Designing a minibinder against a Cd(II)/Pb(II)-responsive transcriptional regulator

The target is a Cd(II)/Pb(II)-responsive transcriptional regulator from Thermodesulfobacteriota, or possibly one domain of it: MKIGELAKKTGCKVVTIRYYEKEGLLAKPDRTDGNYRVYGSEDLERLEFIMHCRKHGMGLTEIKKLLAFRDNPQRDCTWVTDLINTHIDNVNTQIQSLEHLKSHLEHLRHRCQGGHSGKTCGIMQSLEDRALCCDACDRHQES

The starting binder is a helical protein of 81 residues: NGEEERAFRIAFRALIAMMKIVRRNPNADDLEELAERAMKLYFQVEDFLMRDPNNSEQRYYQSTLESMMDELERMLDELAQ

Structure prediction before any mutation:
Amino acid sequence: MKIGELAKKTGCKVVTIRYYEKEGLLAKPDRTDGNYRVYGSEDLERLEFIMHCRKHGMGLTEIKKLLAFRDNPQRDCTWVTDLINTHIDNVNTQIQSLEHLKSHLEHLRHRCQGGHSGKTCGIMQSLEDRALCCDACDRHQES
Amino acid sequence: NGEEERAFRIAFRALIAMMKIVRRNPNADDLEELAERAMKLYFQVEDFLMRDPNNSEQRYYQSTLESMMDELERMLDELAQ
């Protein structure tokens, strides 16, 4: 199939496919007598694998290492386990950041719970203060 | 990292300027060069956003680079006809 067909089948932009070829993530394509790049089922499967890894938040360097392992399998997969553990750690960091944000928003909500007056909204007061969230979180350090 | 952020911003501004030029007089070599430059910056933004997904400046870069790459792809398709 031609590059345009590969792009349509995968939802990957043509410029992205060319970039993956240049960076060595995709195999060197076969060429026709008309100088067109020709892709087979192996190229489709490889591109789908790359896109799947990207959806899991993997960088291109990590994907290159996974592809090299897949191309030349070895018994020792310790580095693959380390890669997955590093990715889990990154996800845990994101979860902690989101939990912190959630706690801040819950605090803001509590400032207005029970209030019925239109005079002063505790949420608006906290947002206008600007220092409430960042300073409170950072001020637990020893001075 | 301050040097890396400055280098990124310079490359991003240069990319915007080159986009304006190639829109007036597109040719395949320039469009492919710009697409490569845009893709390189795009993956730098993607890597940053994996660590800091709520960064509004990086999301602006992501959206802008995605738009540029779509435009470059359309222009390359038109020239290939």

The site on the target runs from Lys13, Val14, Val15 and Thr16, past Tyr19, Tyr20 and Lys22, to Arg54, the Gly57 loop and Leu60. The binder meets it mainly with helix 2, while helix 3 lies beside Lys13. Every structure and outcome here is a prediction, with no affinity measurement behind it. Each step modifies the best design so far, called the template.

1. What happens with M39H, in the binder's helix 2? The predicted effect is positive. Methionine lies against target Thr16 and Tyr19. Histidine keeps that contact, reaches Val15 and hydrogen-bonds to Thr16, while binder Glu73 gains a hydrogen bond to the Val15 backbone. A ring that is also polar seems to suit this spot, and M39H joins the template.

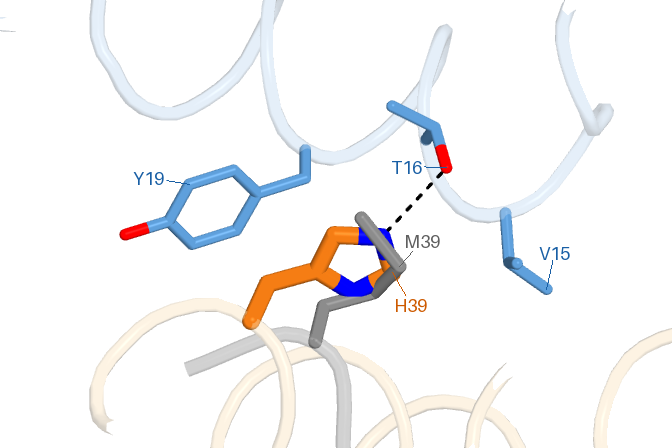
M39H beside target Val15, Thr16 and Tyr19, with the old side chain gray, the new one orange and target residues blue. Dashes in these pictures mark polar contacts in a single prediction; the text follows the consensus of the predictions, so the two can differ.

2. How does E73D fare, in helix 3? Predicted affinity is lower. Glu73 rests against target Lys13, Val14 and Val15 and accepts hydrogen bonds from both valine backbones. Aspartate has the same charge on a shorter arm, but this variant cannot be placed reliably, so the cause is uncertain.

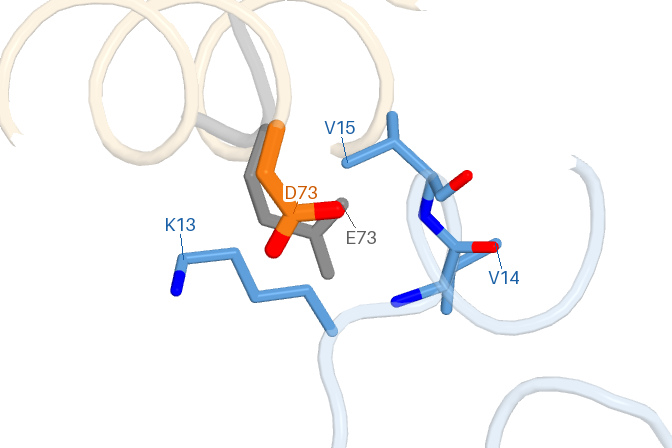
E73D overlaid on the template's pose, near target Lys13, Val14 and Val15.

3. What about A35E/K40Y/E73Q? The predicted effect is strongly negative, and the binding mode becomes uncertain. In the template, Ala35 sits against target Val15 and Lys40 only grazes Tyr19. Glutamate could crowd the valine, and glutamine removes the charge facing the target's backbone, but neither can be blamed alone.

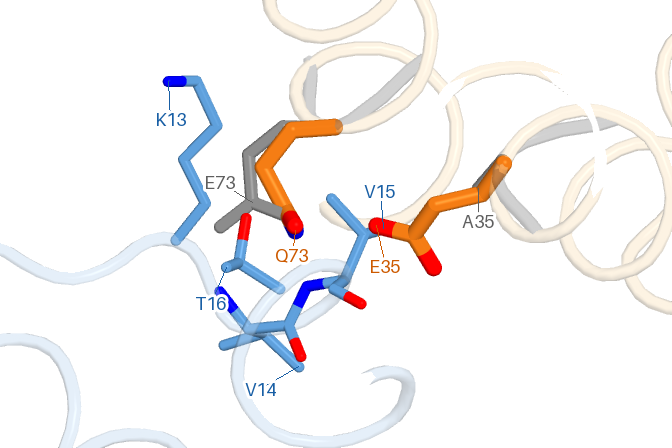
E73Q and A35E overlaid on the template's pose, near target Lys13, Val14, Val15 and Thr16.

4. Suppose the charge is reversed with E73R? Predicted affinity is much lower, with no trustworthy pose. Arginine cannot accept hydrogen bonds from the backbone NH groups of target Val14 and Val15, and it would bring positive charge near Lys13. Both probably count against it.

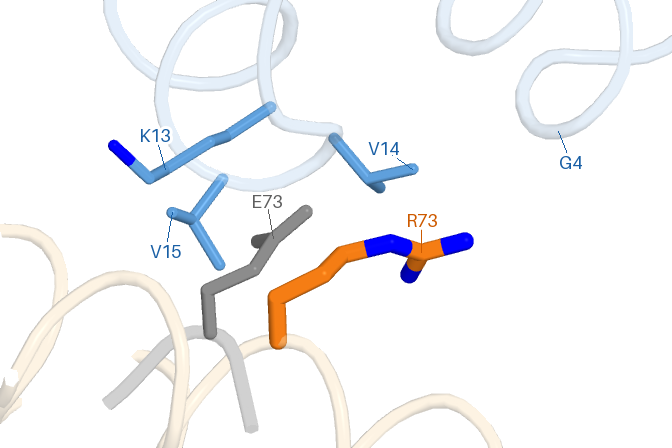
E73R with target Lys13, Val14 and Val15.

5. What does H39L do? Its predicted effect is negative. Leucine still touches target Val15, Thr16 and Tyr19, but cannot hydrogen-bond to Thr16, and binder Glu73 loses its hold on Val15. Hydrophobic contact alone apparently falls short here, so histidine stays.

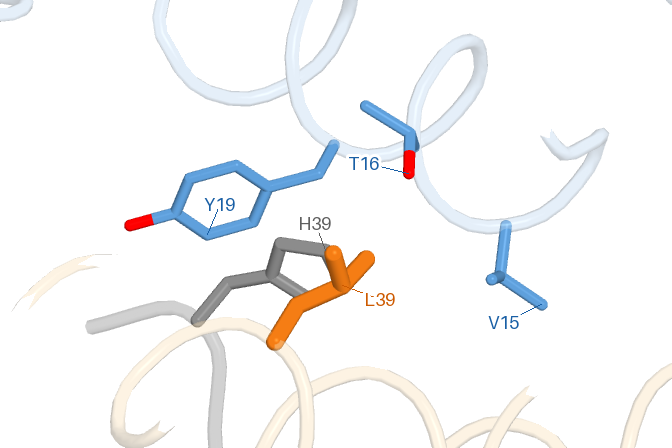
H39L with target Val15, Thr16 and Tyr19.

6. Where does E32D/F43L/E73R lead? To much lower predicted affinity and an unresolved pose. Glu32 only brushes target Arg18 in the template, whereas Phe43 nestles among Tyr19, Tyr20, Arg54 and Leu60. Leucine may fill that space less well, but E73R is very costly by itself, so we learn little about the other two.

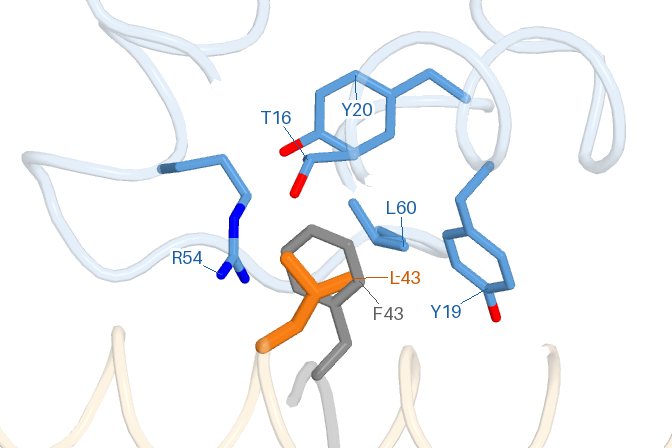
F43L among target Tyr19, Tyr20, Arg54 and Leu60.

7. And D77Q, further along helix 3? The predicted effect is positive. The substitution removes a negative charge, yet neither side chain touches the target consistently, so the contacts offer no explanation. D77Q is carried forward.

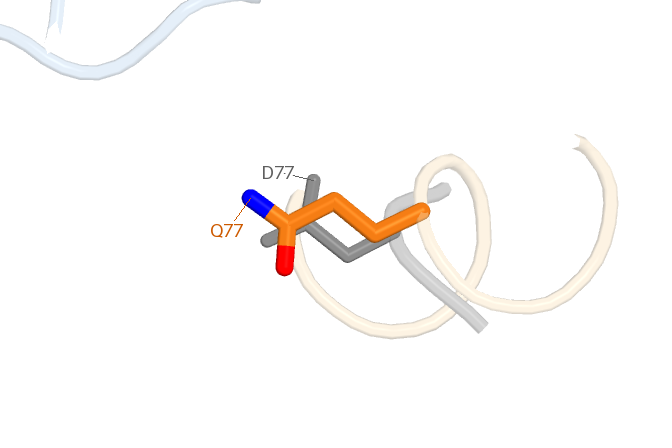
D77Q, with no target residue close enough to be drawn.

8. What comes of M69I, in the same helix? Predicted affinity is higher, and isoleucine enters the template. Methionine leans on target Lys13, while the shorter, branched isoleucine just skims Lys13 and Val15. Binder Asp70 also loses close packing with Lys13. With contact reduced, the reason for the gain is unclear.

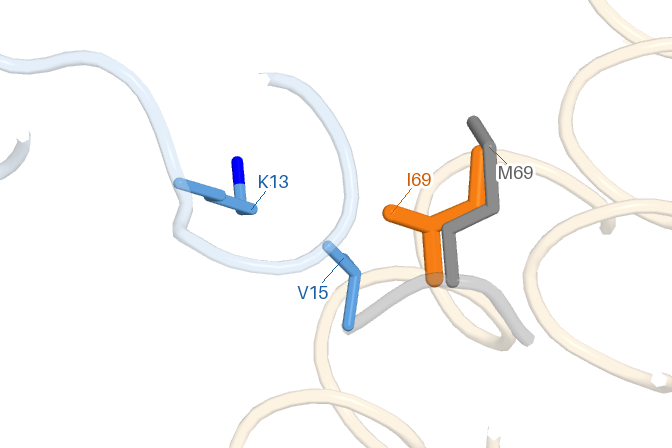
M69I near target Lys13 and Val15.

9. How does the template respond to E36Q/E46W/E73L? The predicted effect is strongly negative, and no dependable pose emerges. Glu36 can no longer form its salt bridge with target Lys22, nor Glu46 with Arg54, and Leu73 cannot accept the backbone hydrogen bonds. These losses come together, so their shares are unknown.

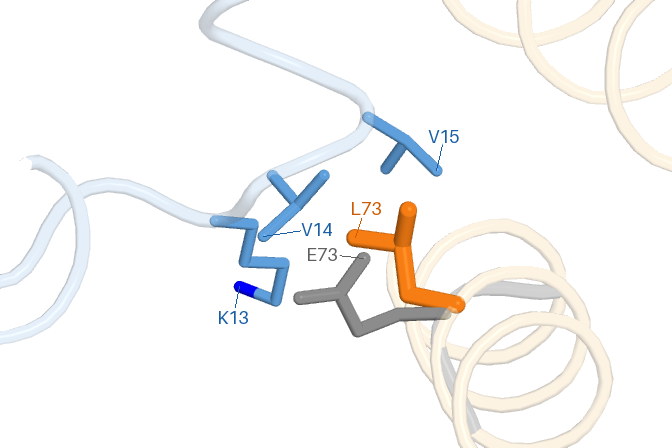
E73L overlaid on the template's pose, near target Lys13, Val14 and Val15.

10. What should we expect from G2R/D70S/E73D? Predicted affinity is essentially unchanged, and the template stands. Position 2, in helix 1, stays clear of the target. Ser70 gives up the salt bridge to target Lys13, while Asp73 keeps the hydrogen bonds to the Val14 and Val15 backbone. Binder Lys40 settles against Tyr19. The Lys13 bridge looks dispensable, though the other changes could mask a cost.

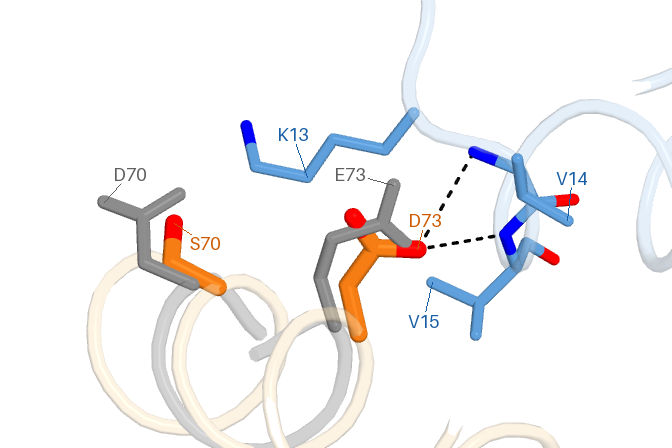
E73D and D70S beside target Lys13, Val14 and Val15.

11. What does L76Y bring to helix 3? The predicted effect is neutral. Leucine hardly reaches target Val15, while the larger tyrosine lies against Val14. Binder Glu32 gains a salt bridge with Lys22, but Glu73 loses packing against Val15. The changes may offset one another, and Leu76 stays.

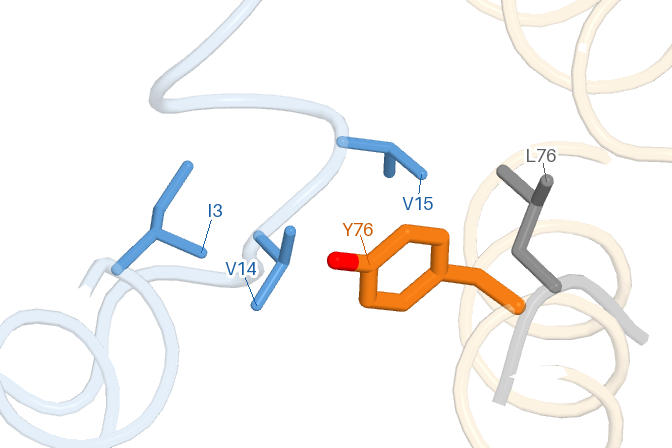
L76Y near target Val14 and Val15.

12. How does the site take F43W? Predicted affinity is far lower. Tryptophan keeps phenylalanine's target neighbours, Tyr19, Tyr20, Arg54 and Leu60, and adds Gly59, while binder Asp70 closes on Lys13. The contacts do not explain the loss, though the larger ring may fit this pocket poorly.

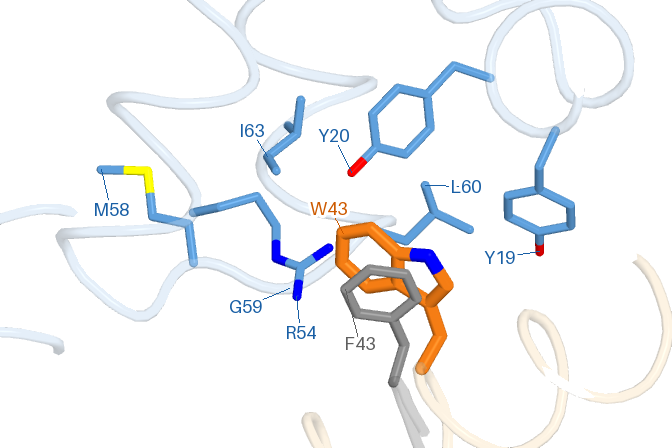
F43W among target Tyr19, Tyr20, Arg54, Gly59 and Leu60.

13. What does E73D do on the present template? It leaves predicted affinity about level and is not adopted. Aspartate loses packing against target Val14 but keeps the backbone hydrogen bonds. Unlike in step 2, the binder now carries Ile69 and Gln77, so tolerance of the shorter acid may depend on its surroundings.

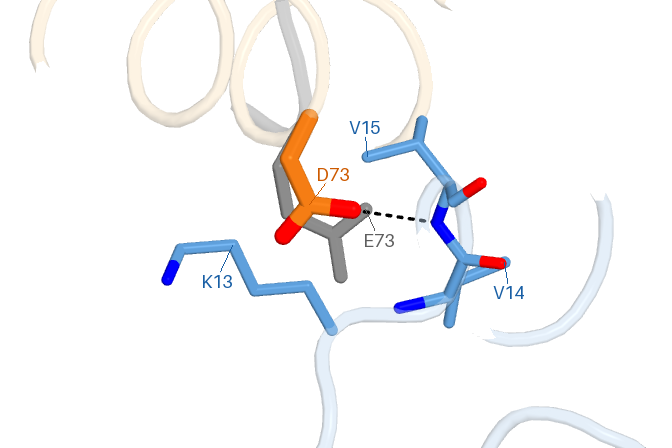
E73D with target Lys13, Val14 and Val15.

14. What follows from E46R/D47N/P53N? A large negative predicted effect. Arg46 sets a like charge beside target Arg54, where glutamate makes a salt bridge. Asn47 loses a faint contact with Thr61. In the binder's loop, proline rests on target Thr93, Gln94 and Ser97, whereas asparagine merely brushes Ser97. Binder Glu36 and Glu73 also lose some packing. Repulsion is a plausible cause, but it is not isolated.

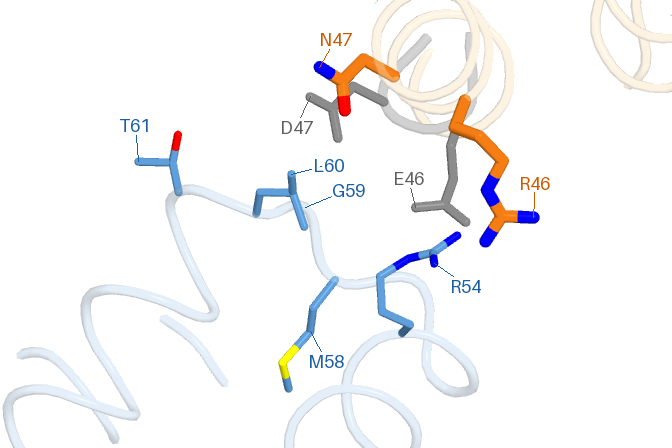
E46R and D47N near target Arg54, Leu60 and Thr61.

15. And if helix 2 receives E36T/Y42I/E46G? Predicted affinity is again much lower. Thr36 trades the salt bridge with target Lys22 for a hydrogen bond, and position 42 touches Arg54 only lightly before and after. Glycine abandons the Arg54 salt bridge and may loosen the helix. Any of the three could contribute.

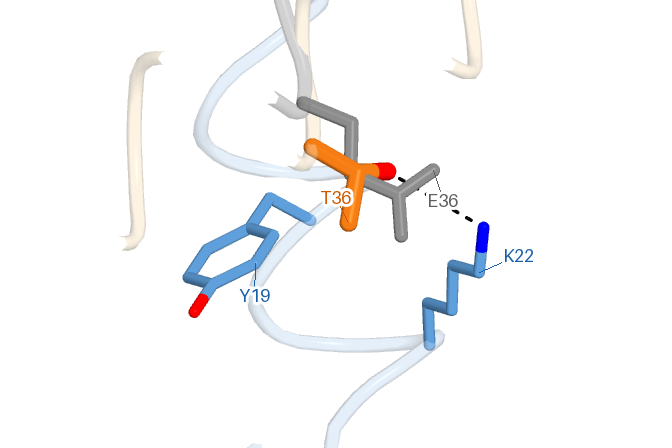
E36T beside target Tyr19 and Lys22.

16. What about E36L alone? The predicted effect is negligible, and Glu36 remains. Leucine loses the salt bridge but still lies along target Tyr19 and Lys22, so packing seems sufficient here. That shifts suspicion in the previous step toward position 46, without proving it.

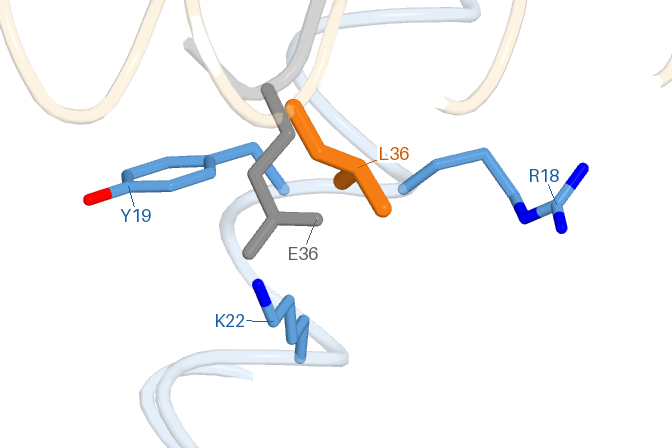
E36L with target Arg18, Tyr19 and Lys22.

17. How does H39I compare with the template? It has lower predicted affinity. Isoleucine touches target Val15 and Tyr19 but loses Thr16 altogether. Like methionine and leucine, it lacks histidine's hydrogen bond, which strengthens the inference that this bond matters.

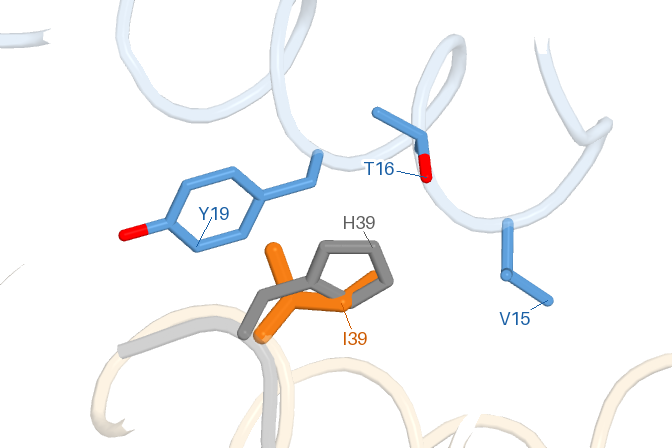
H39I with target Val15, Thr16 and Tyr19.

18. What is the result of G2R/M50K/D52N? The predicted effect is positive, and all three are kept. Met50, in helix 2, lies against target Asn90. Lysine instead hydrogen-bonds to the Gly57 backbone and forms a salt bridge with Glu62, and binder Asp70 regains packing with Lys13. Positions 2 and 52 make no lasting target contact before or after. Lys50 is therefore a likely contributor, although it is never tested alone.

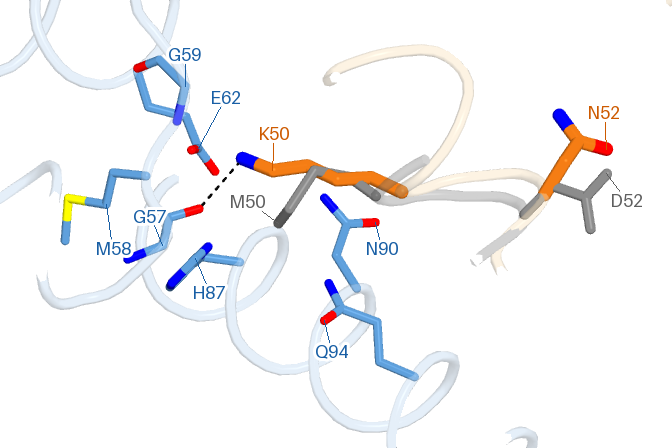
M50K and D52N near target Gly57, Glu62 and Asn90.

The best design carries G2R/M39H/M50K/D52N/M69I/D77Q, with a confidently modelled interface and much higher predicted affinity than the start: NREEERAFRIAFRALIAMMKIVRRNPNADDLEELAERAHKLYFQVEDFLKRNPNNSEQRYYQSTLESMIDELERMLQELAQ

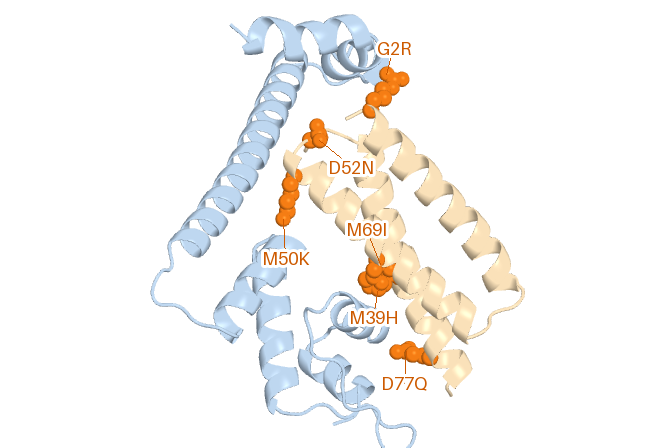
The final complex, with the target pale blue, the binder pale orange and the side chains that differ from the start as orange spheres.

So what does this target want? The predictions favor histidine at binder position 39, touching target Val15 and Tyr19 while hydrogen-bonding to Thr16, and phenylalanine at 43, against Tyr19, Arg54 and Leu60. At 73 they favor an acid facing the Val14 and Val15 backbone, with glutamate more dependable than aspartate. Glu46 opposite Arg54, Lys50 opposite Glu62, a small Ala35 and Pro53 are also favored, though only on evidence from combined substitutions. Position 36 accepts glutamate or leucine, and Ile69 and Gln77 help for reasons the contacts do not reveal. The predictions argue against aliphatic side chains at 39, tryptophan at 43, arginine at 73 and, less certainly, removing the acid at 46.